The target was a heavy metal-associated domain protein from Anaerococcus.

Target sequence: MKKKFKIEGLLCANCGNKIEEEIKNLAGVNDANVSFLTEKVKLDLADDANVDEILDMCNKIADKIEPGSKIISK

Starting binder sequence: SEANKDMVKLQENPENAKVVIRIAAKLRKLVEERLDALKADPSEKKIQAVVKEMEAVIDKEAAGSDERIRILFKKVAPKLIKEMLN

Predicted complex (target, then binder):
């Protein structure tokens, strides 16, 4: 299943790349794209994935790599 | 992503990073203000009109800065529109 989110506070394109790579390694994540230019996060998740748990893990990754960044559920 | 790689190189210079952040924010806002109209009529003519608006912003905001900033943003402007339409 595909999900789209906004990322706020992403000020570094390299940080976007690092966040994207770490998200790709999460269980239940088939693919990820994090764009500095558009401020979008696109996730391709396993059909049985827990979206809230994955989003929480993504935000821990974002905070570690770009402190002050946050992936917003809308 | 390919756009992120070019941005990484530019942002290695802190002065360039500040200009890149400012231009990106202004372009996102410009496109967002046009999204409803573009969704209603995503013709090439309408897209190119928005690209022309973006190029004017790029020229103004990148004036006096590293020329690569202007070149990169003009290169990616159509892609930014198409990504934001999705």
């Amino acid at each position: 299943m595909k999900k789209k989110f906004k990322i706020e506070g992403l000020l570094c394109a390299n940080c976007g790349n690092k966040i994207e790579e770490e998200i790709k390694n999460l269980a239940g994540v088939n693919d990820a794209n994090v764009s500095f230019l558009t401020e979008k996060v696109k996730l391709d998740l396993a059909d049985d994935a827990n979206v809230d748990e994955i989003l929480d893990m993504c935000n821990k990754i974002a905070d570690k790599i770009e402190p002050g960044s946050k992936i917003i559920s809308k | 992503s390919e756009a992120n790689k070019d941005m990484v190189k530019l942002q290695e210079n802190p002065e360039n990073a500040k200009v890149v952040i400012r231009i990106a924010a202004k372009l996102r806002k410009l496109v967002e203000e046009r999204l409803d109209a573009l969704k209603a009529d995503p013709s090439e003519k309408k897209i190119q009109a928005v690209v022309k608006e973006m190029e004017a912003v790029i020229d103004k905001e990148a004036a006096g800065s590293d020329e690569r900033i202007r070149i990169l943003f003009k290169k990616v402007a159509p892609k930014l529109i198409k990504e934001m339409l999705n």

All structures were predicted, and the binding outcomes were computed from their interfaces rather than measured.

The first design, Q11L, greatly underperformed the starting baseline in silico. Gln11, on binder helix 1, had hydrogen-bonded to the backbone of target Leu11 and Ala13. A leucine side chain cannot make such bonds, which may explain why no reliable binding pose emerged.

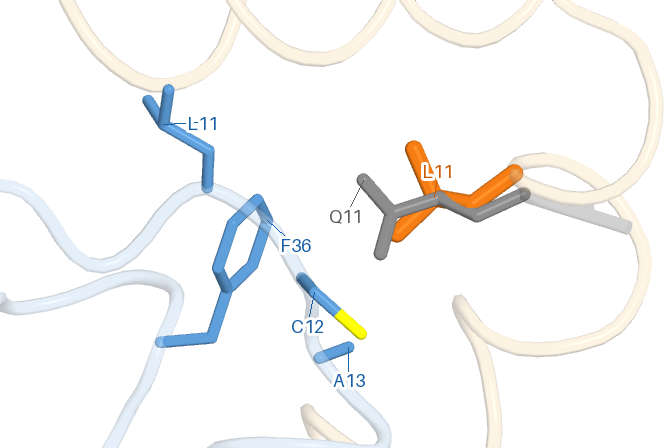
Q11L beside target Leu11, Ala13 and Phe36, with the old side chain gray, the new one orange and target residues blue. Here and below, any dashes link polar atoms that lie close in one sampled model; some don't hold up in repeat predictions, and the text doesn't count them.

R28P was predicted to weaken binding severely. From binder helix 2, Arg28 had hydrogen-bonded to the backbone of target Phe36 and Leu37 and formed a salt bridge with target Glu39. Proline offers neither interaction and may also have distorted the helix. The binder's placement became uncertain.

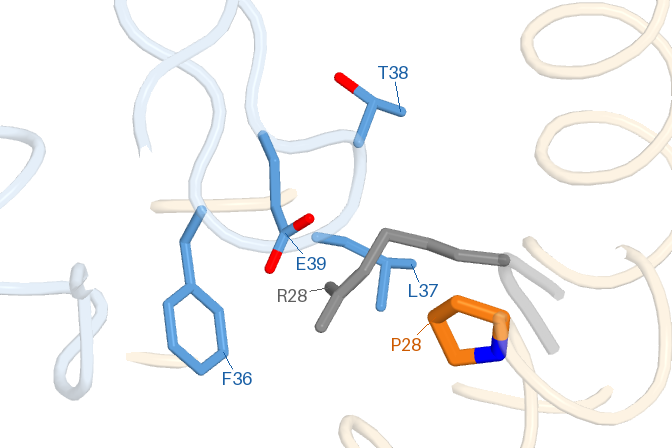
R28P with target Phe36, Leu37, Thr38 and Glu39.

M7R+V8E also fell far below the baseline in silico. On binder helix 1, Met7 had rested against target Phe36, and Val8 against target Ala13 and Asn14. Burying charges at these packing sites was probably costly, but with no dependable pose and two simultaneous mutations, neither could be singled out.

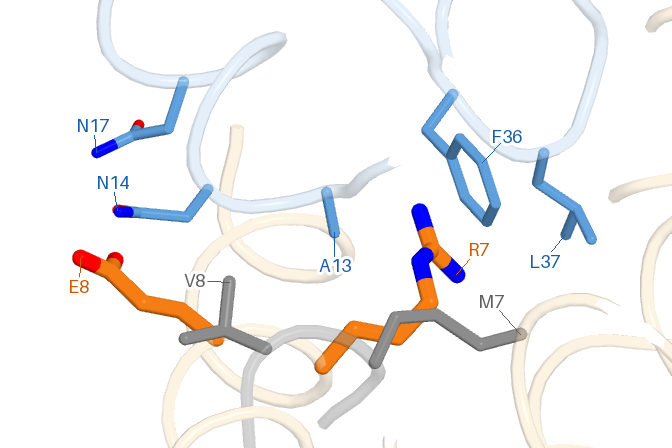
M7R+V8E with target Ala13, Asn14 and Phe36.

With Q11H, predicted binding weakened sharply, and the complex could not be modelled with confidence. Histidine can form hydrogen bonds, but its rigid ring presumably could not reproduce those between the binder's glutamine and the target backbone.

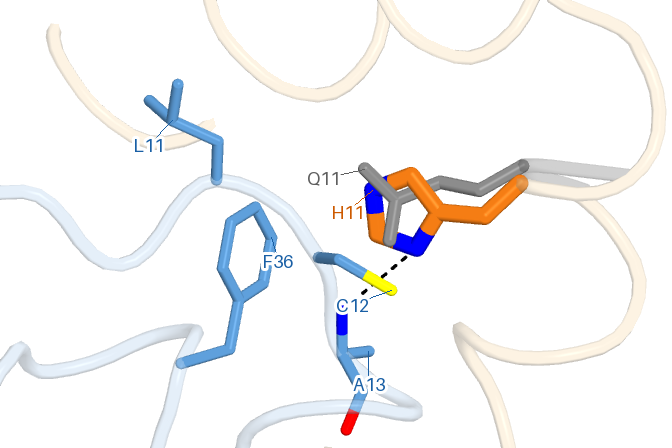
Q11H near target Leu11, Cys12 and Ala13.

K79M outperformed the starting design by a wide margin in silico and became the baseline. Lys79, on binder helix 4, had made no consistent target contact, and methionine only grazed target Leu37. Binder Asn4 even lost its packing against target Asn17 and its bond to the backbone of target Val34. Removing a charge near a hydrophobic residue may have helped, but the contacts did not explain so large a gain.

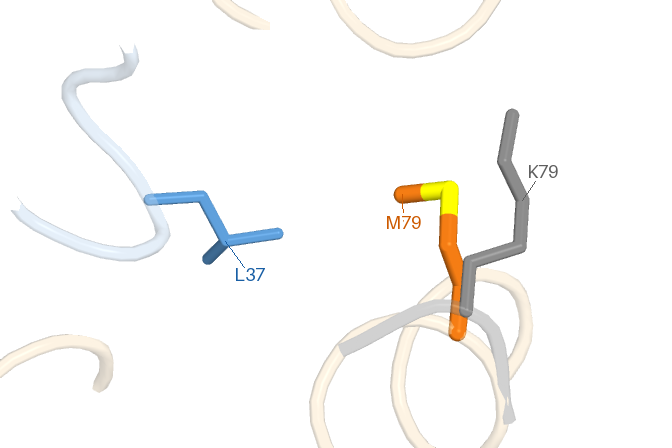
K79M beside target Leu37.

V8A was predicted to strengthen binding further and was carried forward. Like valine, alanine lay against target Ala13 and Asn14. Binder Ser1 gained backbone hydrogen bonds to target Asn17 and Glu20, and binder Asn4 regained its packing, although binder Ile21 lost its contact with target Phe36. The smaller side chain may have let helix 1 settle more comfortably against the target's helix.

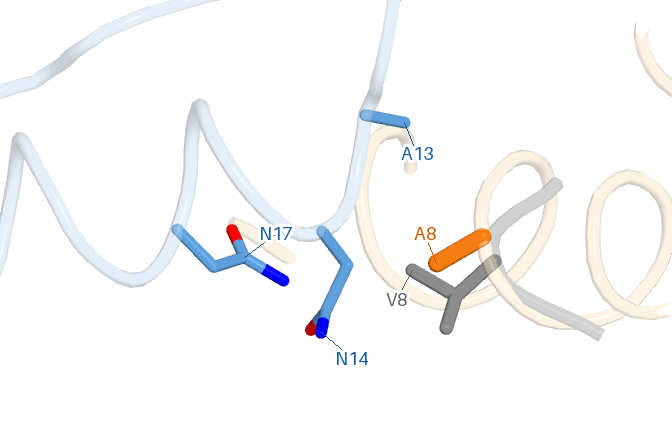
V8A with target Ala13, Asn14 and Asn17.

A8M+V76F underperformed this new baseline in silico. Binder Met8 touched target Asn14 but no longer Ala13, and binder Ser1 lost both hydrogen bonds. On binder helix 4, Phe76 met target Leu37 as valine had. Crowding at position 8 would fit the earlier preference for alanine, though neither mutation was tried alone.

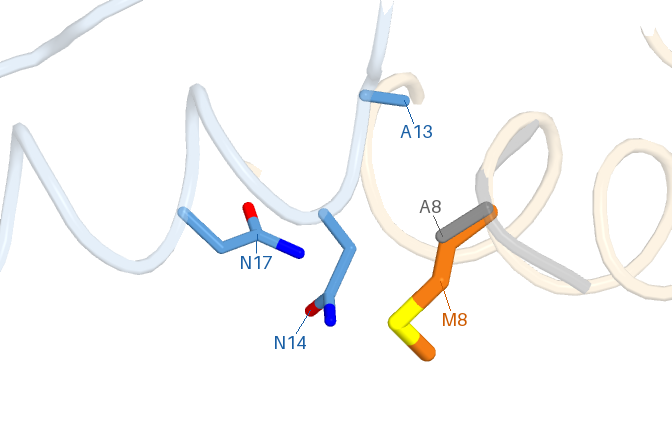
A8M with target Ala13, Asn14 and Asn17.

R28K brought a large drop in predicted binding. Lysine preserved the salt bridge to target Glu39, but lost the bonds to the backbone of target Phe36 and Leu37 and placed its charge near target Lys6. Positive charge alone thus seemed insufficient: arginine's branched guanidinium group can engage a carboxylate and backbone carbonyls at once.

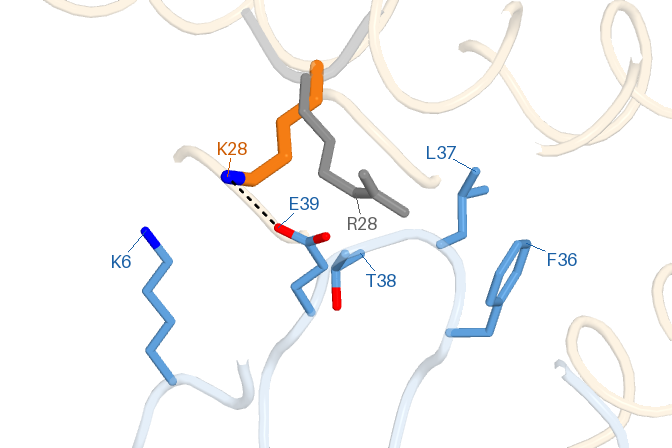
R28K among target Lys6, Phe36, Leu37 and Glu39.

S1H was predicted to weaken binding. The binder's N-terminal serine had bonded through its backbone to target Asn17 and Glu20, whereas histidine merely brushed those residues and target Asn33. The bulkier ring may have fitted poorly there, though it was unclear whether the lost bonds themselves mattered.

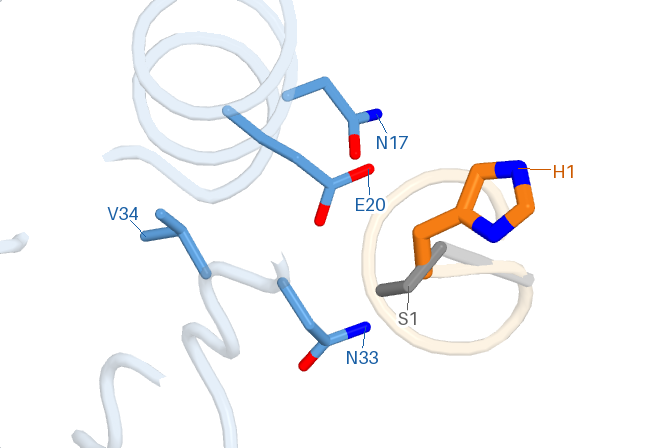
S1H near target Asn17, Glu20 and Asn33.

K5N+V76Y outperformed the baseline in silico, and both mutations were kept. On binder helix 1, Lys5 had scarcely reached target Asn17, while Asn5 hydrogen-bonded to it. Binder Tyr76 maintained valine's contact with target Leu37, and binder Met7 and Met79 now packed against that leucine too. Either the new bond or the fuller hydrophobic enclosure could have been responsible. Binder Ser1 lost its hydrogen bonds, suggesting that they were dispensable.

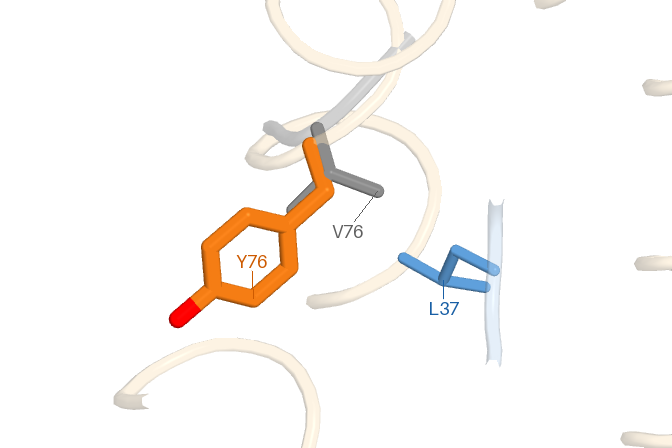
V76Y beside target Leu37.

Adding A3Y to that baseline weakened predicted binding. Ala3, on binder helix 1, had made only glancing contact with target Leu37. Tyrosine reached target Ser35, but binder Met7 came away from target Leu37, and binder Asn86 lost its backbone bond to target Lys40. The added contact apparently did not repay those losses.

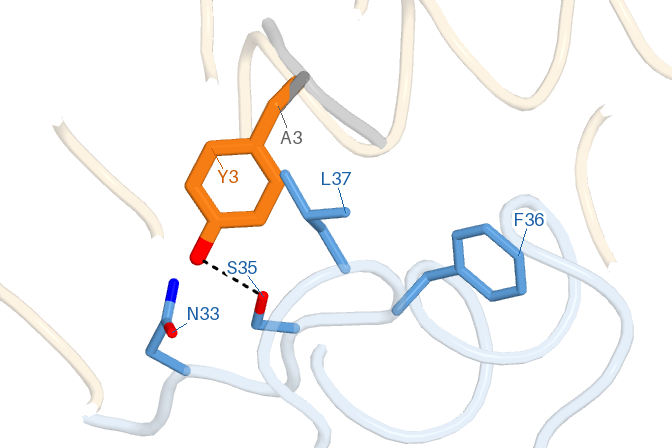
A3Y with target Asn33, Ser35 and Leu37.

Q11M underperformed in silico as well. Methionine leaned against target Phe36 in place of glutamine's bonds to the target backbone. Packing was also lost between binder Ala24 and target Phe36, and between binder Leu80 and target Thr38. A flexible hydrophobic side chain of similar length seemed a poor substitute for the amide.

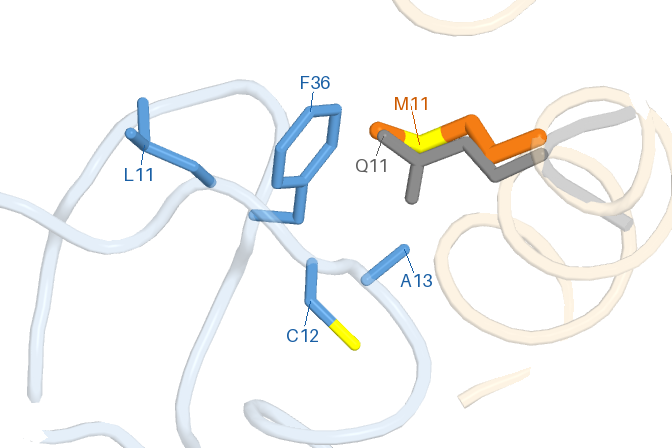
Q11M near target Leu11, Ala13 and Phe36.

For M7L+Q11L, computed binding was far weaker than the baseline's. Binder Leu11 touched target Cys12, Ala13 and Phe36 but lacked glutamine's hydrogen bonds. Binder Leu7 retained target Phe36 and lost target Leu37, as did the contact of binder Tyr76 and Met79 with that leucine. The result matched the other losses at position 11, although the share due to M7L could not be separated.

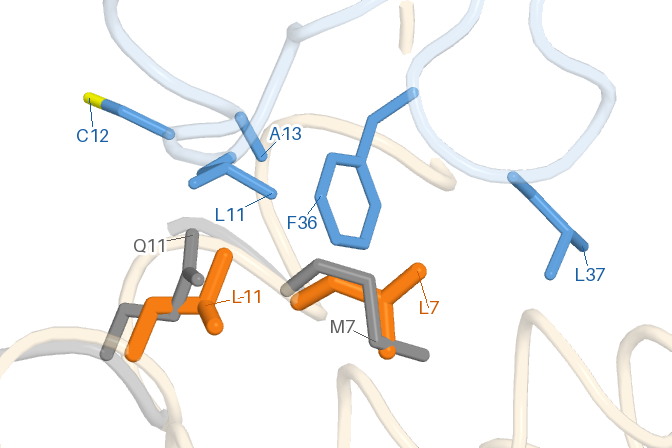
M7L+Q11L with target Cys12, Ala13, Phe36 and Leu37.

N86R left predicted binding essentially unchanged and was not adopted. The binder's C-terminal residue bonded to target Lys40 through its backbone, and arginine preserved that bond. Its charge lay near target Lys42 without evident cost, perhaps because a chain end can move freely.

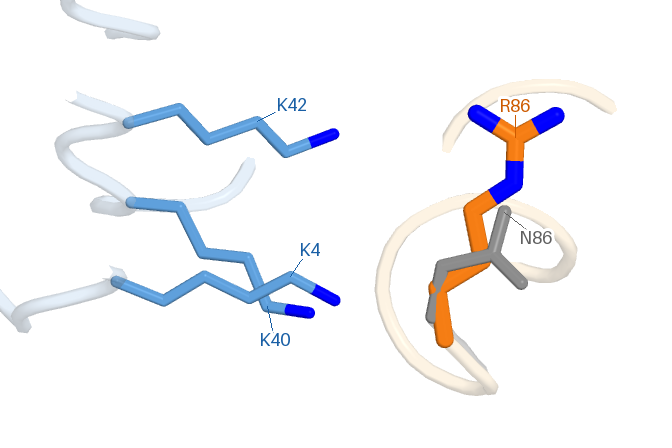
N86R near target Lys4, Lys40 and Lys42.

N4F+E83N underperformed heavily in silico. Binder Asn4 had hydrogen-bonded to target Asn17 and the backbone of target Val34 and Phe36. Phenylalanine offered only packing, against target Asn17, Val34 and Ser35, and neighboring binder residues Asn5, Met7 and Ala8 also lost contacts. On binder helix 4, Asn83 kept the backbone bond to target Lys40 but gave up glutamate's packing against target Thr38. Disruption of helix 1 looked the likelier cause, though no design isolated it.

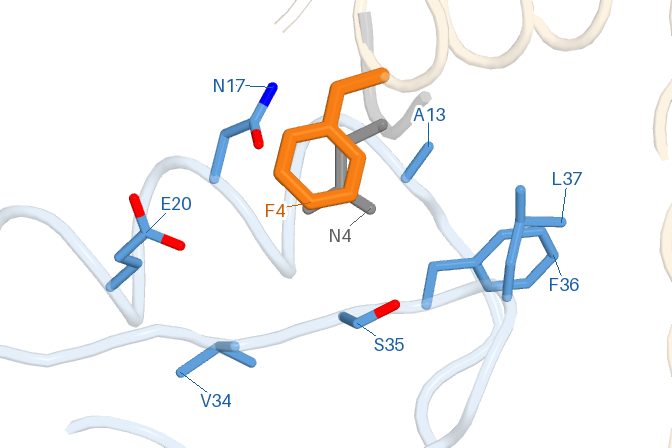
N4F among target Asn17, Val34, Ser35 and Phe36.

I81V performed about the same as the baseline in silico and was not retained. Neither side chain at this position on binder helix 4 made lasting contact with the target, consistent with the neutral result.

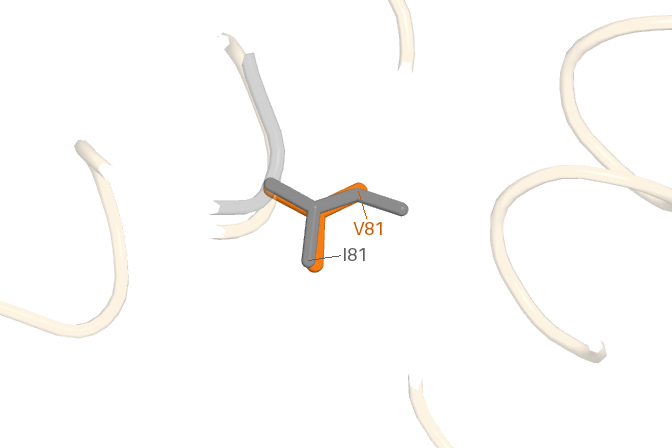
I81V, with no target residue close enough to be drawn.

The best design overall carried K5N+V8A+V76Y+K79M. It far outperformed the starting binder in silico, and its interface was predicted with confidence.

Final binder sequence: SEANNDMAKLQENPENAKVVIRIAAKLRKLVEERLDALKADPSEKKIQAVVKEMEAVIDKEAAGSDERIRILFKKYAPMLIKEMLN

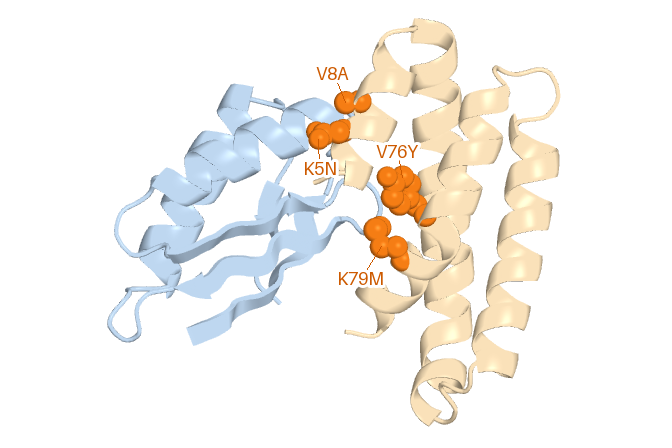
The final complex, with the target pale blue, the binder pale orange and side chains that differ from the start as orange spheres.

Taken together, the predictions favored a binder that combined hydrogen bonds to the target's backbone with hydrophobic cover for its Phe36 and Leu37 loop. The polar anchors were binder Gln11, against target Leu11 and Ala13, and binder Arg28, between the loop backbone and target Glu39. Binder Asn4 probably served a similar role and, with Asn5, offered a short amide to target Asn17. Binder Met7, Val20 and Ala24 supplied nonpolar surface for target Phe36, while binder Met7, Phe73, Tyr76, Met79 and Leu80 surrounded target Leu37.

On the binder, the models preferred methionine to lysine at position 79, a small side chain at position 8, and Asn5 and Tyr76 as a pair. Positions 81 and 86 tolerated the mutations tried. The predictions argued against added bulk at positions 1 and 3 and, less certainly, an aromatic ring at position 4 or charges at positions 7 and 8. Most consistently, they disfavored replacing Gln11 or Arg28, even with a residue of similar polarity or charge.